User: How can a nanobody grip a site that mixes greasy helical side chains, an acidic residue and exposed loop backbone? The target is a DUF3846 domain-containing protein from Muribaculaceae.

Target: MKLLPDKAYLIKENGEICQIKPGNGTDFVLEEVQWYVAGFIEVVRLNNQQIMIVDEEGKFNKGHNVFATAIADLNNAIRGNDYIAGDAVICPSAMFR

Starting nanobody: EVQLLESGGGEVQPGGSLRLSCAASGFTVVSYYMHWYRQAPGKQREWVSTIKNSGGTNYAESVKGRFTISRDNAKNTLYLQMSSLRAEDTAVYYCARLYLDPVITVVWGQGTLVTVKP

Co-folded model of the target and the binder:
Amino acid sequence: MKLLPDKAYLIKENGEICQIKPGNGTDFVLEEVQWYVAGFIEVVRLNNQQIMIVDEEGKFNKGHNVFATAIADLNNAIRGNDYIAGDAVICPSAMFR
Amino acid sequence: EVQLLESGGGEVQPGGSLRLSCAASGFTVVSYYMHWYRQAPGKQREWVSTIKNSGGTNYAESVKGRFTISRDNAKNTLYLQMSSLRAEDTAVYYCARLYLDPVITVVWGQGTLVTVKP
């Protein structure tokens, strides 16, 4: 499966990946992304065009998302011992804010 | 064409050992992040172990000290050496490849069943 850089994806904790779309067709509203990650959000910039949206408190009550962590690590977007917990959203930066 | 084929699953008694293999074709295993996941019947799939292209390894807490991930470049094969097996290790085990070039890509194998019976 290839994750196209102009599309949005939900990266689930269990390794499942689903394409998702903003409800309005153009950009996610805050409540949508909070629903996907099940919490208040933190934004991780992956590169010039893509962001990852994660639960800011996910490490306290959610499991290690190894695919999301690997994606962030491969983009040098997190420090070497840091990790992503819970379900994560990857999308173009233009699709949020 | 990129393909992953797991093998080596079977029945084993508690405390036993088993080695799983993931034969890769269409790419060189050493160049990629390679992962093992498992799924017990009726449960969510869960991460087991990762080996980075650098050779760095990491393990889920539930398997740390019992399982070892490795690879053999000559055979282009990923391994999971499992020891001190327990009933809760019963699952279908999947290998996966994740990489960026230039898009994020994920490839899954078909799975191999491990059953730990009393």

Advisor: It has to cover nonpolar surface while satisfying the polar groups it buries. Here the binder's CDRs and framework meet the target's helical V66, F67, A70, I71, D73 and L74, and CDR3 also runs along target M1 to L3. All structures and binding outcomes here are computed predictions, not measurements. Numbering is sequential along each chain, not an antibody scheme.

User: Binder L100 in CDR3 rests against target L74. Would L100I strengthen binding?

Advisor: Yes, predicted binding gets stronger, and this variant becomes the incumbent. Isoleucine reaches target I71 and N75 as well as L74, so branching nearer the backbone may suit this helix.

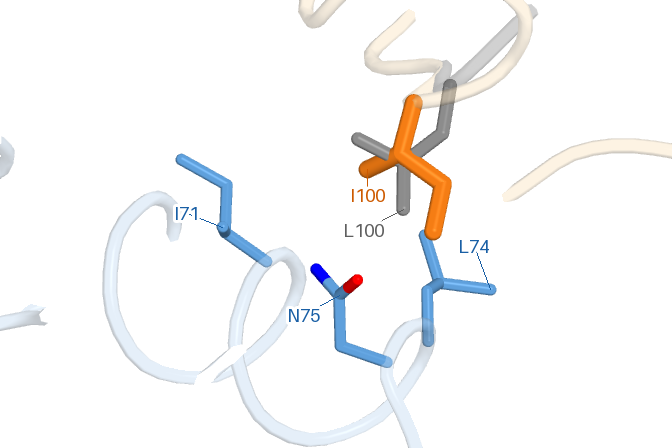
L100I beside target I71, L74 and N75, with the old side chain gray, the new one orange and target residues blue. The close-ups each come from a single predicted structure, whose polar contacts are dashed; the text goes by what most predictions agree on, which may be fewer bonds.

User: T50 in CDR2 only grazes target V66. Is T50G an upgrade or a downgrade?

Advisor: A large predicted downgrade. Glycine makes no lasting target contact, though binder L98 gains target L74. Losing so light a touch explains little; glycine may loosen the binder's own structure.

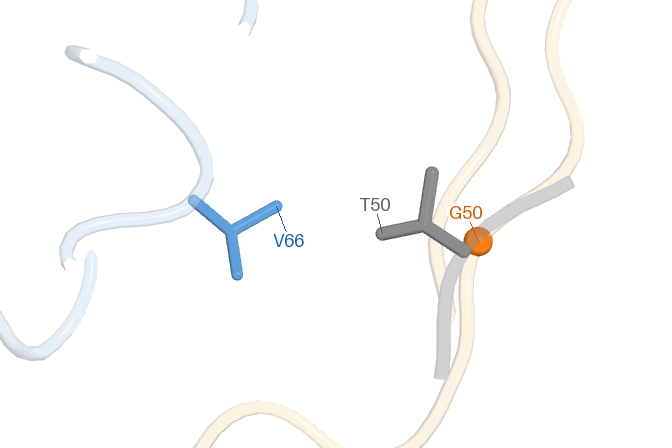
T50G near target V66.

User: V106 in CDR3 touches target I17 and F67 and shares a backbone hydrogen bond with M1. True or false: V106A would favor binding.

Advisor: False; it is predicted to disfavor binding greatly. The variant cannot be placed reliably, so its contacts are unknown. Alanine is plausibly too small to span target I17 and F67.

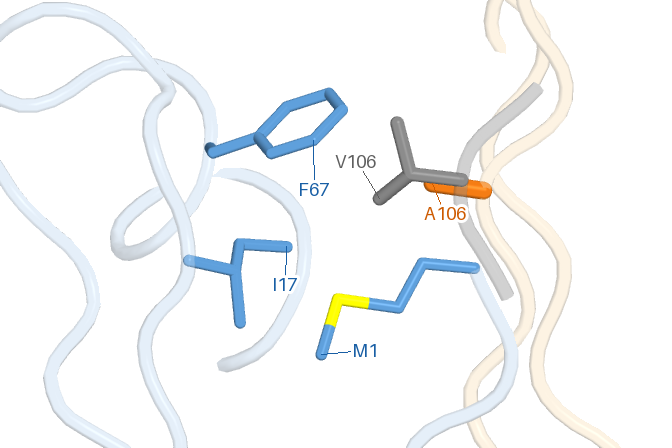
V106A with target M1, I17 and F67.

User: Binder I100 lies against target I71, L74 and N75. Would I100V strengthen binding?

Advisor: No, modelled binding stays about the same, and isoleucine remains. Valine keeps target I71 and L74 but misses N75, while binder L98 loses target F67. The shared branching pattern may be enough.

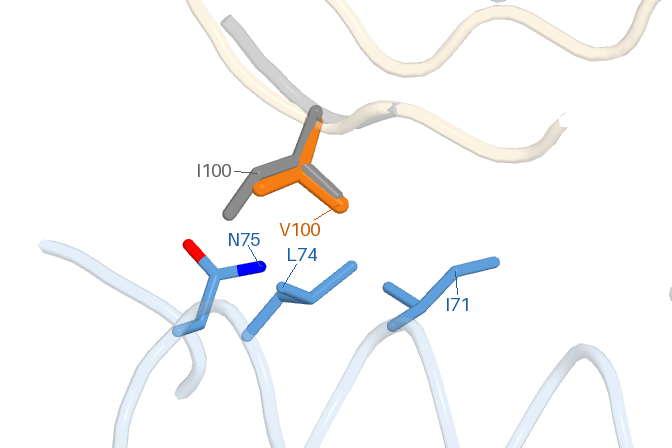
I100V beside target I71, L74 and N75.

User: Back at binder V106, which meets target M1, I17 and F67, is V106M an upgrade or a downgrade?

Advisor: A steep downgrade in the prediction. Methionine keeps the M1 bond and F67 but loses I17. Binder Y37 also leaves target N14 and G15, although L98 gains target L74. A long, flexible chain seems a poor substitute for a compact one.

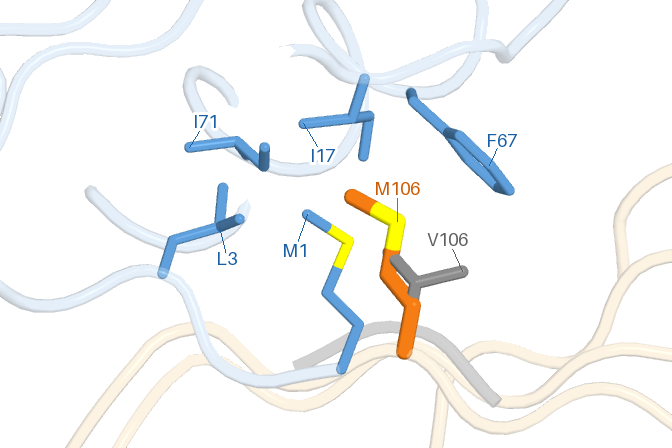
V106M among target M1, L3, I17, F67 and I71.

User: V29 in CDR1 has no persistent target contact. True or false: V29G would favor binding.

Advisor: True, as computed, and the substitution joins L100I in the incumbent. Glycine makes no persistent contact either. Binder K52 loses its salt bridge to target D73, and I100 loses target N75, so the contacts do not explain the gain.

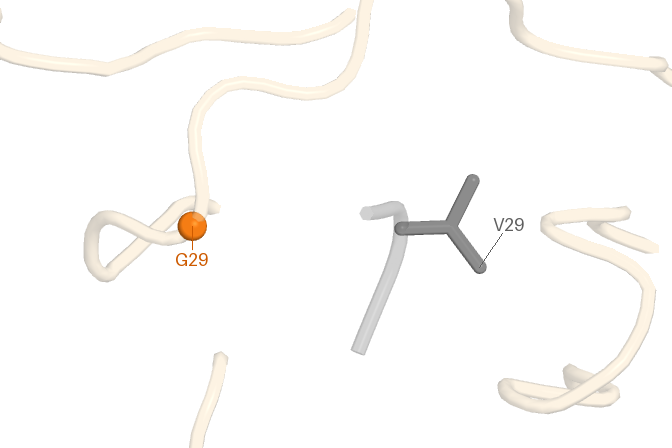
V29G, with the old binder overlaid on the new pose and no target residue near enough to draw.

User: V103 in CDR3 now touches target K2 and P5. Would V103W strengthen binding?

Advisor: No, expected binding is about level, so valine stays. Tryptophan keeps target P5 and trades K2 for L4, apparently shifting contact along the loop without improving it.

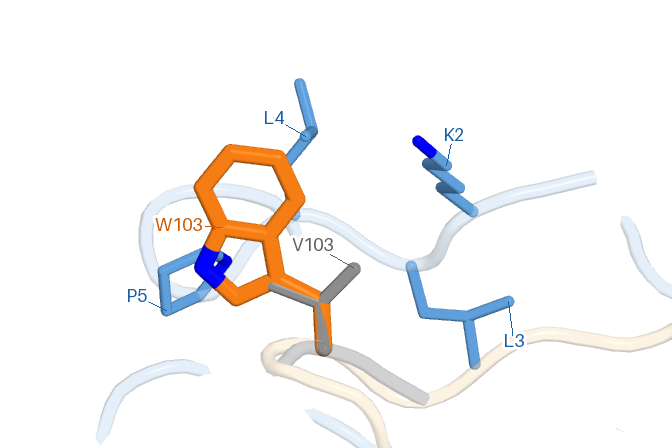
V103W along target K2, L3, L4 and P5.

User: Y33 in CDR1 covers target A70, D73 and L74 and hydrogen-bonds to D73. Is Y33L an upgrade or a downgrade?

Advisor: A large computed downgrade. Leucine retains A70 and L74 but has no polar group to offer D73, suggesting that nonpolar contact alone is insufficient here.

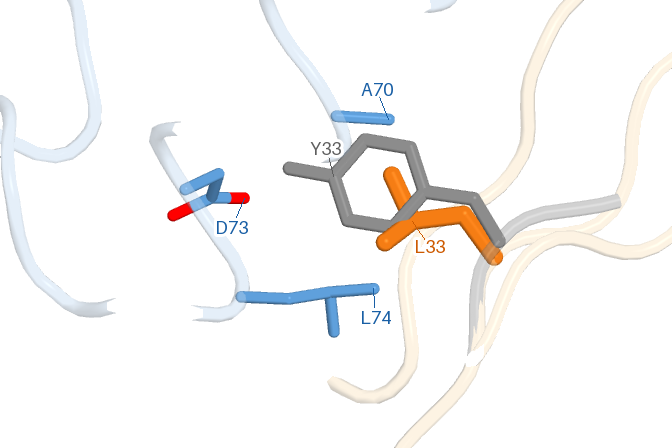
Y33L facing target A70, D73 and L74.

User: A96 in CDR3 sits against target F67. True or false: A96W would favor binding.

Advisor: False; predicted binding weakens. Tryptophan still touches F67, but binder W108 loses that ring and V106 loses target I17. New contacts from binder L98 to target L74 and binder W108 to target M1 appear not to offset the likely crowding.

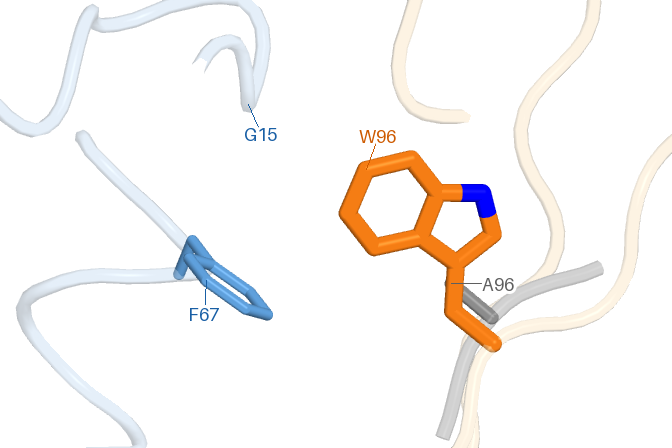
A96W near target G15 and F67.

User: H35 in CDR1 contacts target V66 and F67. Would H35Y strengthen binding?

Advisor: Yes, modelled binding strengthens, and H35Y is carried forward. Tyrosine keeps both contacts and adds a hydrogen bond to the V66 backbone, probably through its longer reach. That seems to outweigh binder Y37 losing target G15 and binder A96 losing target F67.

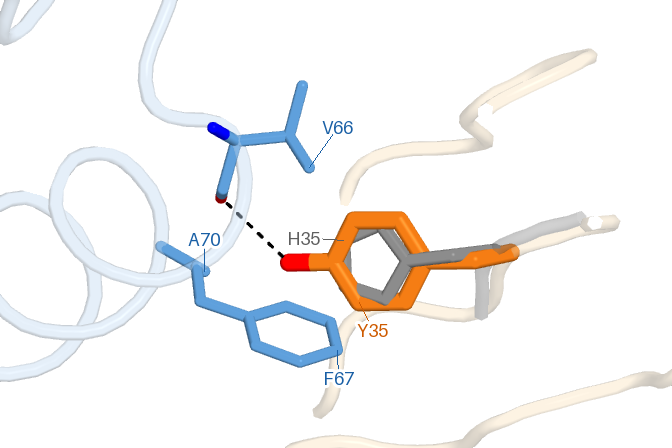
H35Y beside target V66, F67 and A70.

User: Binder Y33 still spans target A70 and L74 and bonds to D73. Is Y33R an upgrade or a downgrade?

Advisor: A predicted downgrade. Arginine keeps A70 and L74 and forms a salt bridge with D73. Charge pairing may only partly replace a rigid ring carrying a hydrogen-bonding tip.

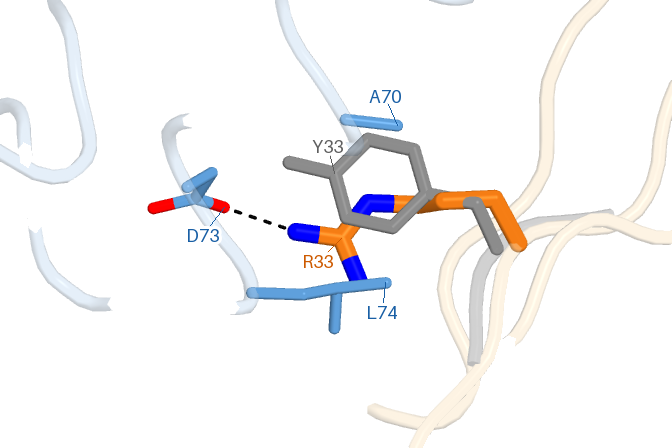
Y33R facing target A70, D73 and L74.

User: In this incumbent, I100 touches only target L74. True or false: I100V would now favor binding.

Advisor: False; computed binding is essentially unaffected, and isoleucine stays. Valine meets target I71, L74 and N75, while binder V103 loses target K2 and P5. Either side chain again seems adequate.

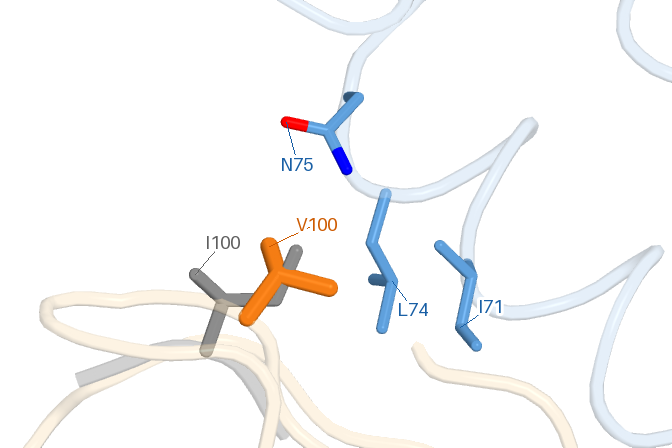
I100V with target I71, L74 and N75.

User: Binder Y35 leans on target V66 and F67 and bonds to the V66 backbone. Would Y35R strengthen binding?

Advisor: No, it is predicted to weaken sharply. Arginine keeps those interactions, and binder L98 gains target L74, so the contacts leave this unexplained. Burying a charge beside nonpolar residues may be the cost.

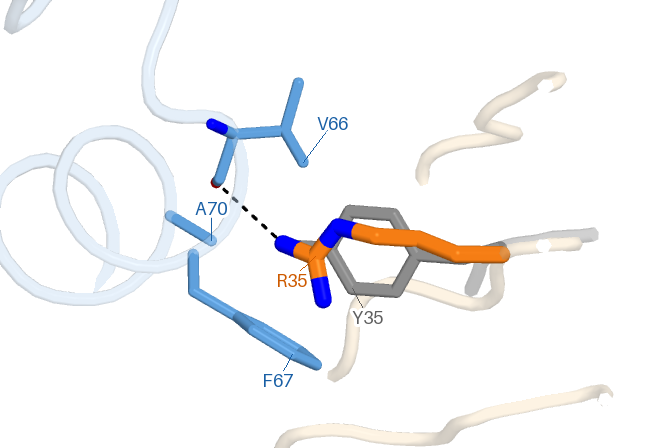
Y35R beside target V66, F67 and A70.

User: Y33N replaces the binder ring lying across target A70, D73 and L74. Upgrade or downgrade?

Advisor: A severe modelled downgrade. Asparagine merely brushes A70. Binder Y35 loses its bond to target V66 and binder T105 leaves target K2, though Y37 regains target N14 and G15. Asparagine is polar but probably too short to do tyrosine's job.

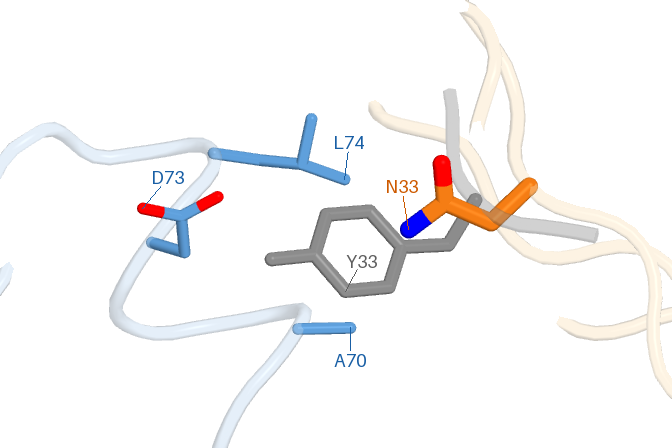
Y33N facing target A70, D73 and L74.

User: Binder V106 pairs its backbone with target M1 while touching I17 and F67. True or false: V106P would favor binding.

Advisor: False; expected binding falls greatly. Proline keeps I17 and F67 but loses the M1 bond, presumably because it lacks an amide hydrogen. Binder L98 also leaves target A70 and I71, and contacts gained by binder Y32, R45 and W108 do not appear to compensate.

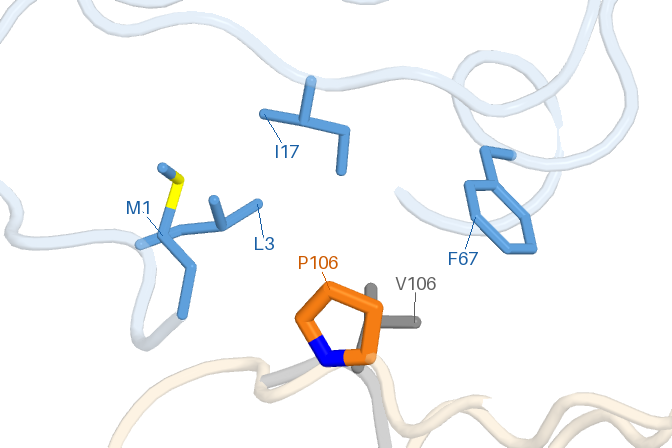
V106P among target M1, L3, I17 and F67.

User: I104 in CDR3 contacts target L3 and I71, with a backbone hydrogen bond to L3. Would I104P strengthen binding?

Advisor: No, predicted binding is far weaker. Proline preserves both L3 interactions, and binder V103 gains target L3, but the I71 contact disappears. Isoleucine likely bridges the target's loop and helix in a way proline cannot.

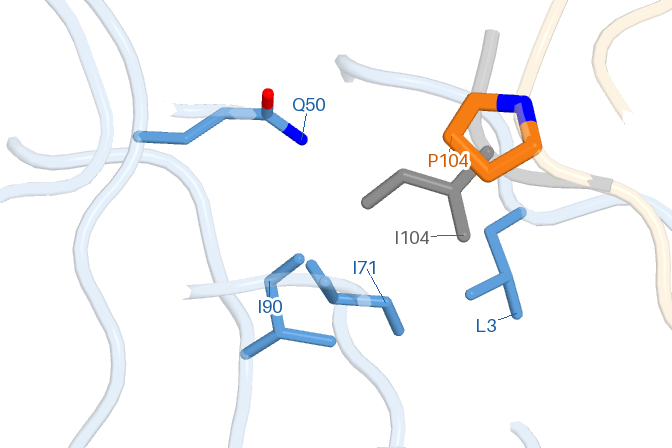
I104P among target L3, Q50, I71 and I90.

User: Binder V103 lies by target K2 and P5. Is V103D an upgrade or a downgrade?

Advisor: Neither; the prediction is a sideways move, and the incumbent stands. Aspartate touches K2 without forming a salt bridge and loses P5. This position may be exposed enough to tolerate varied chemistry.

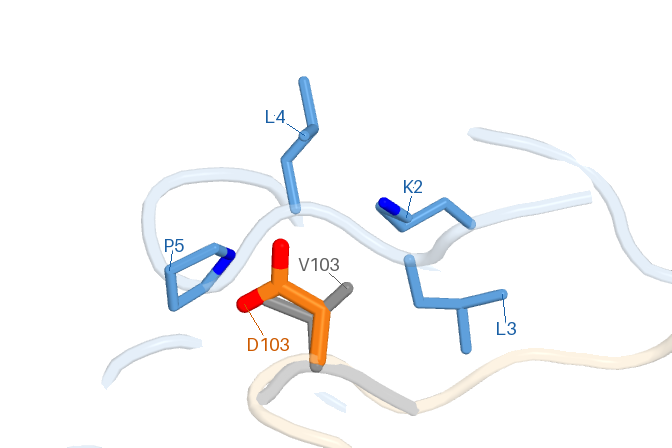
V103D along target K2, L3, L4 and P5.

User: Which variant is best overall?

Advisor: The one combining V29G, H35Y and L100I. Its predicted binding is far better than the start's, and its interface is modelled with confidence.

Final nanobody: EVQLLESGGGEVQPGGSLRLSCAASGFTGVSYYMYWYRQAPGKQREWVSTIKNSGGTNYAESVKGRFTISRDNAKNTLYLQMSSLRAEDTAVYYCARLYIDPVITVVWGQGTLVTVKP

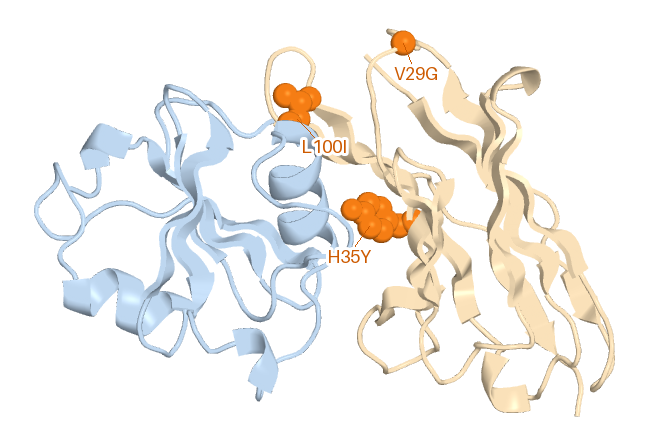
The final complex, with the target pale blue, the binder pale orange and side chains that differ from the start as orange spheres.

User: What does this target want from a binder?

Advisor: The predictions favor tyrosines at binder positions 33 and 35, covering the helix while hydrogen-bonding to target D73 and the V66 backbone, respectively. In CDR3 they favor branched nonpolar residues: isoleucine or valine at 100 against target L74, I104 between target L3 and I71, and V106 against target I17 and F67. The last two also pair with the target's N-terminal backbone. Binder Y37, W47, L98 and W108 complete the nonpolar face, though no substitution tests them.

They also favor a small residue at binder position 96 and, for unclear reasons, glycine at 29, while 103 is permissive. They disfavor arginine at 33 or 35, leucine or asparagine at 33, glycine at 50, proline at 104 or 106, and shrinking or lengthening V106.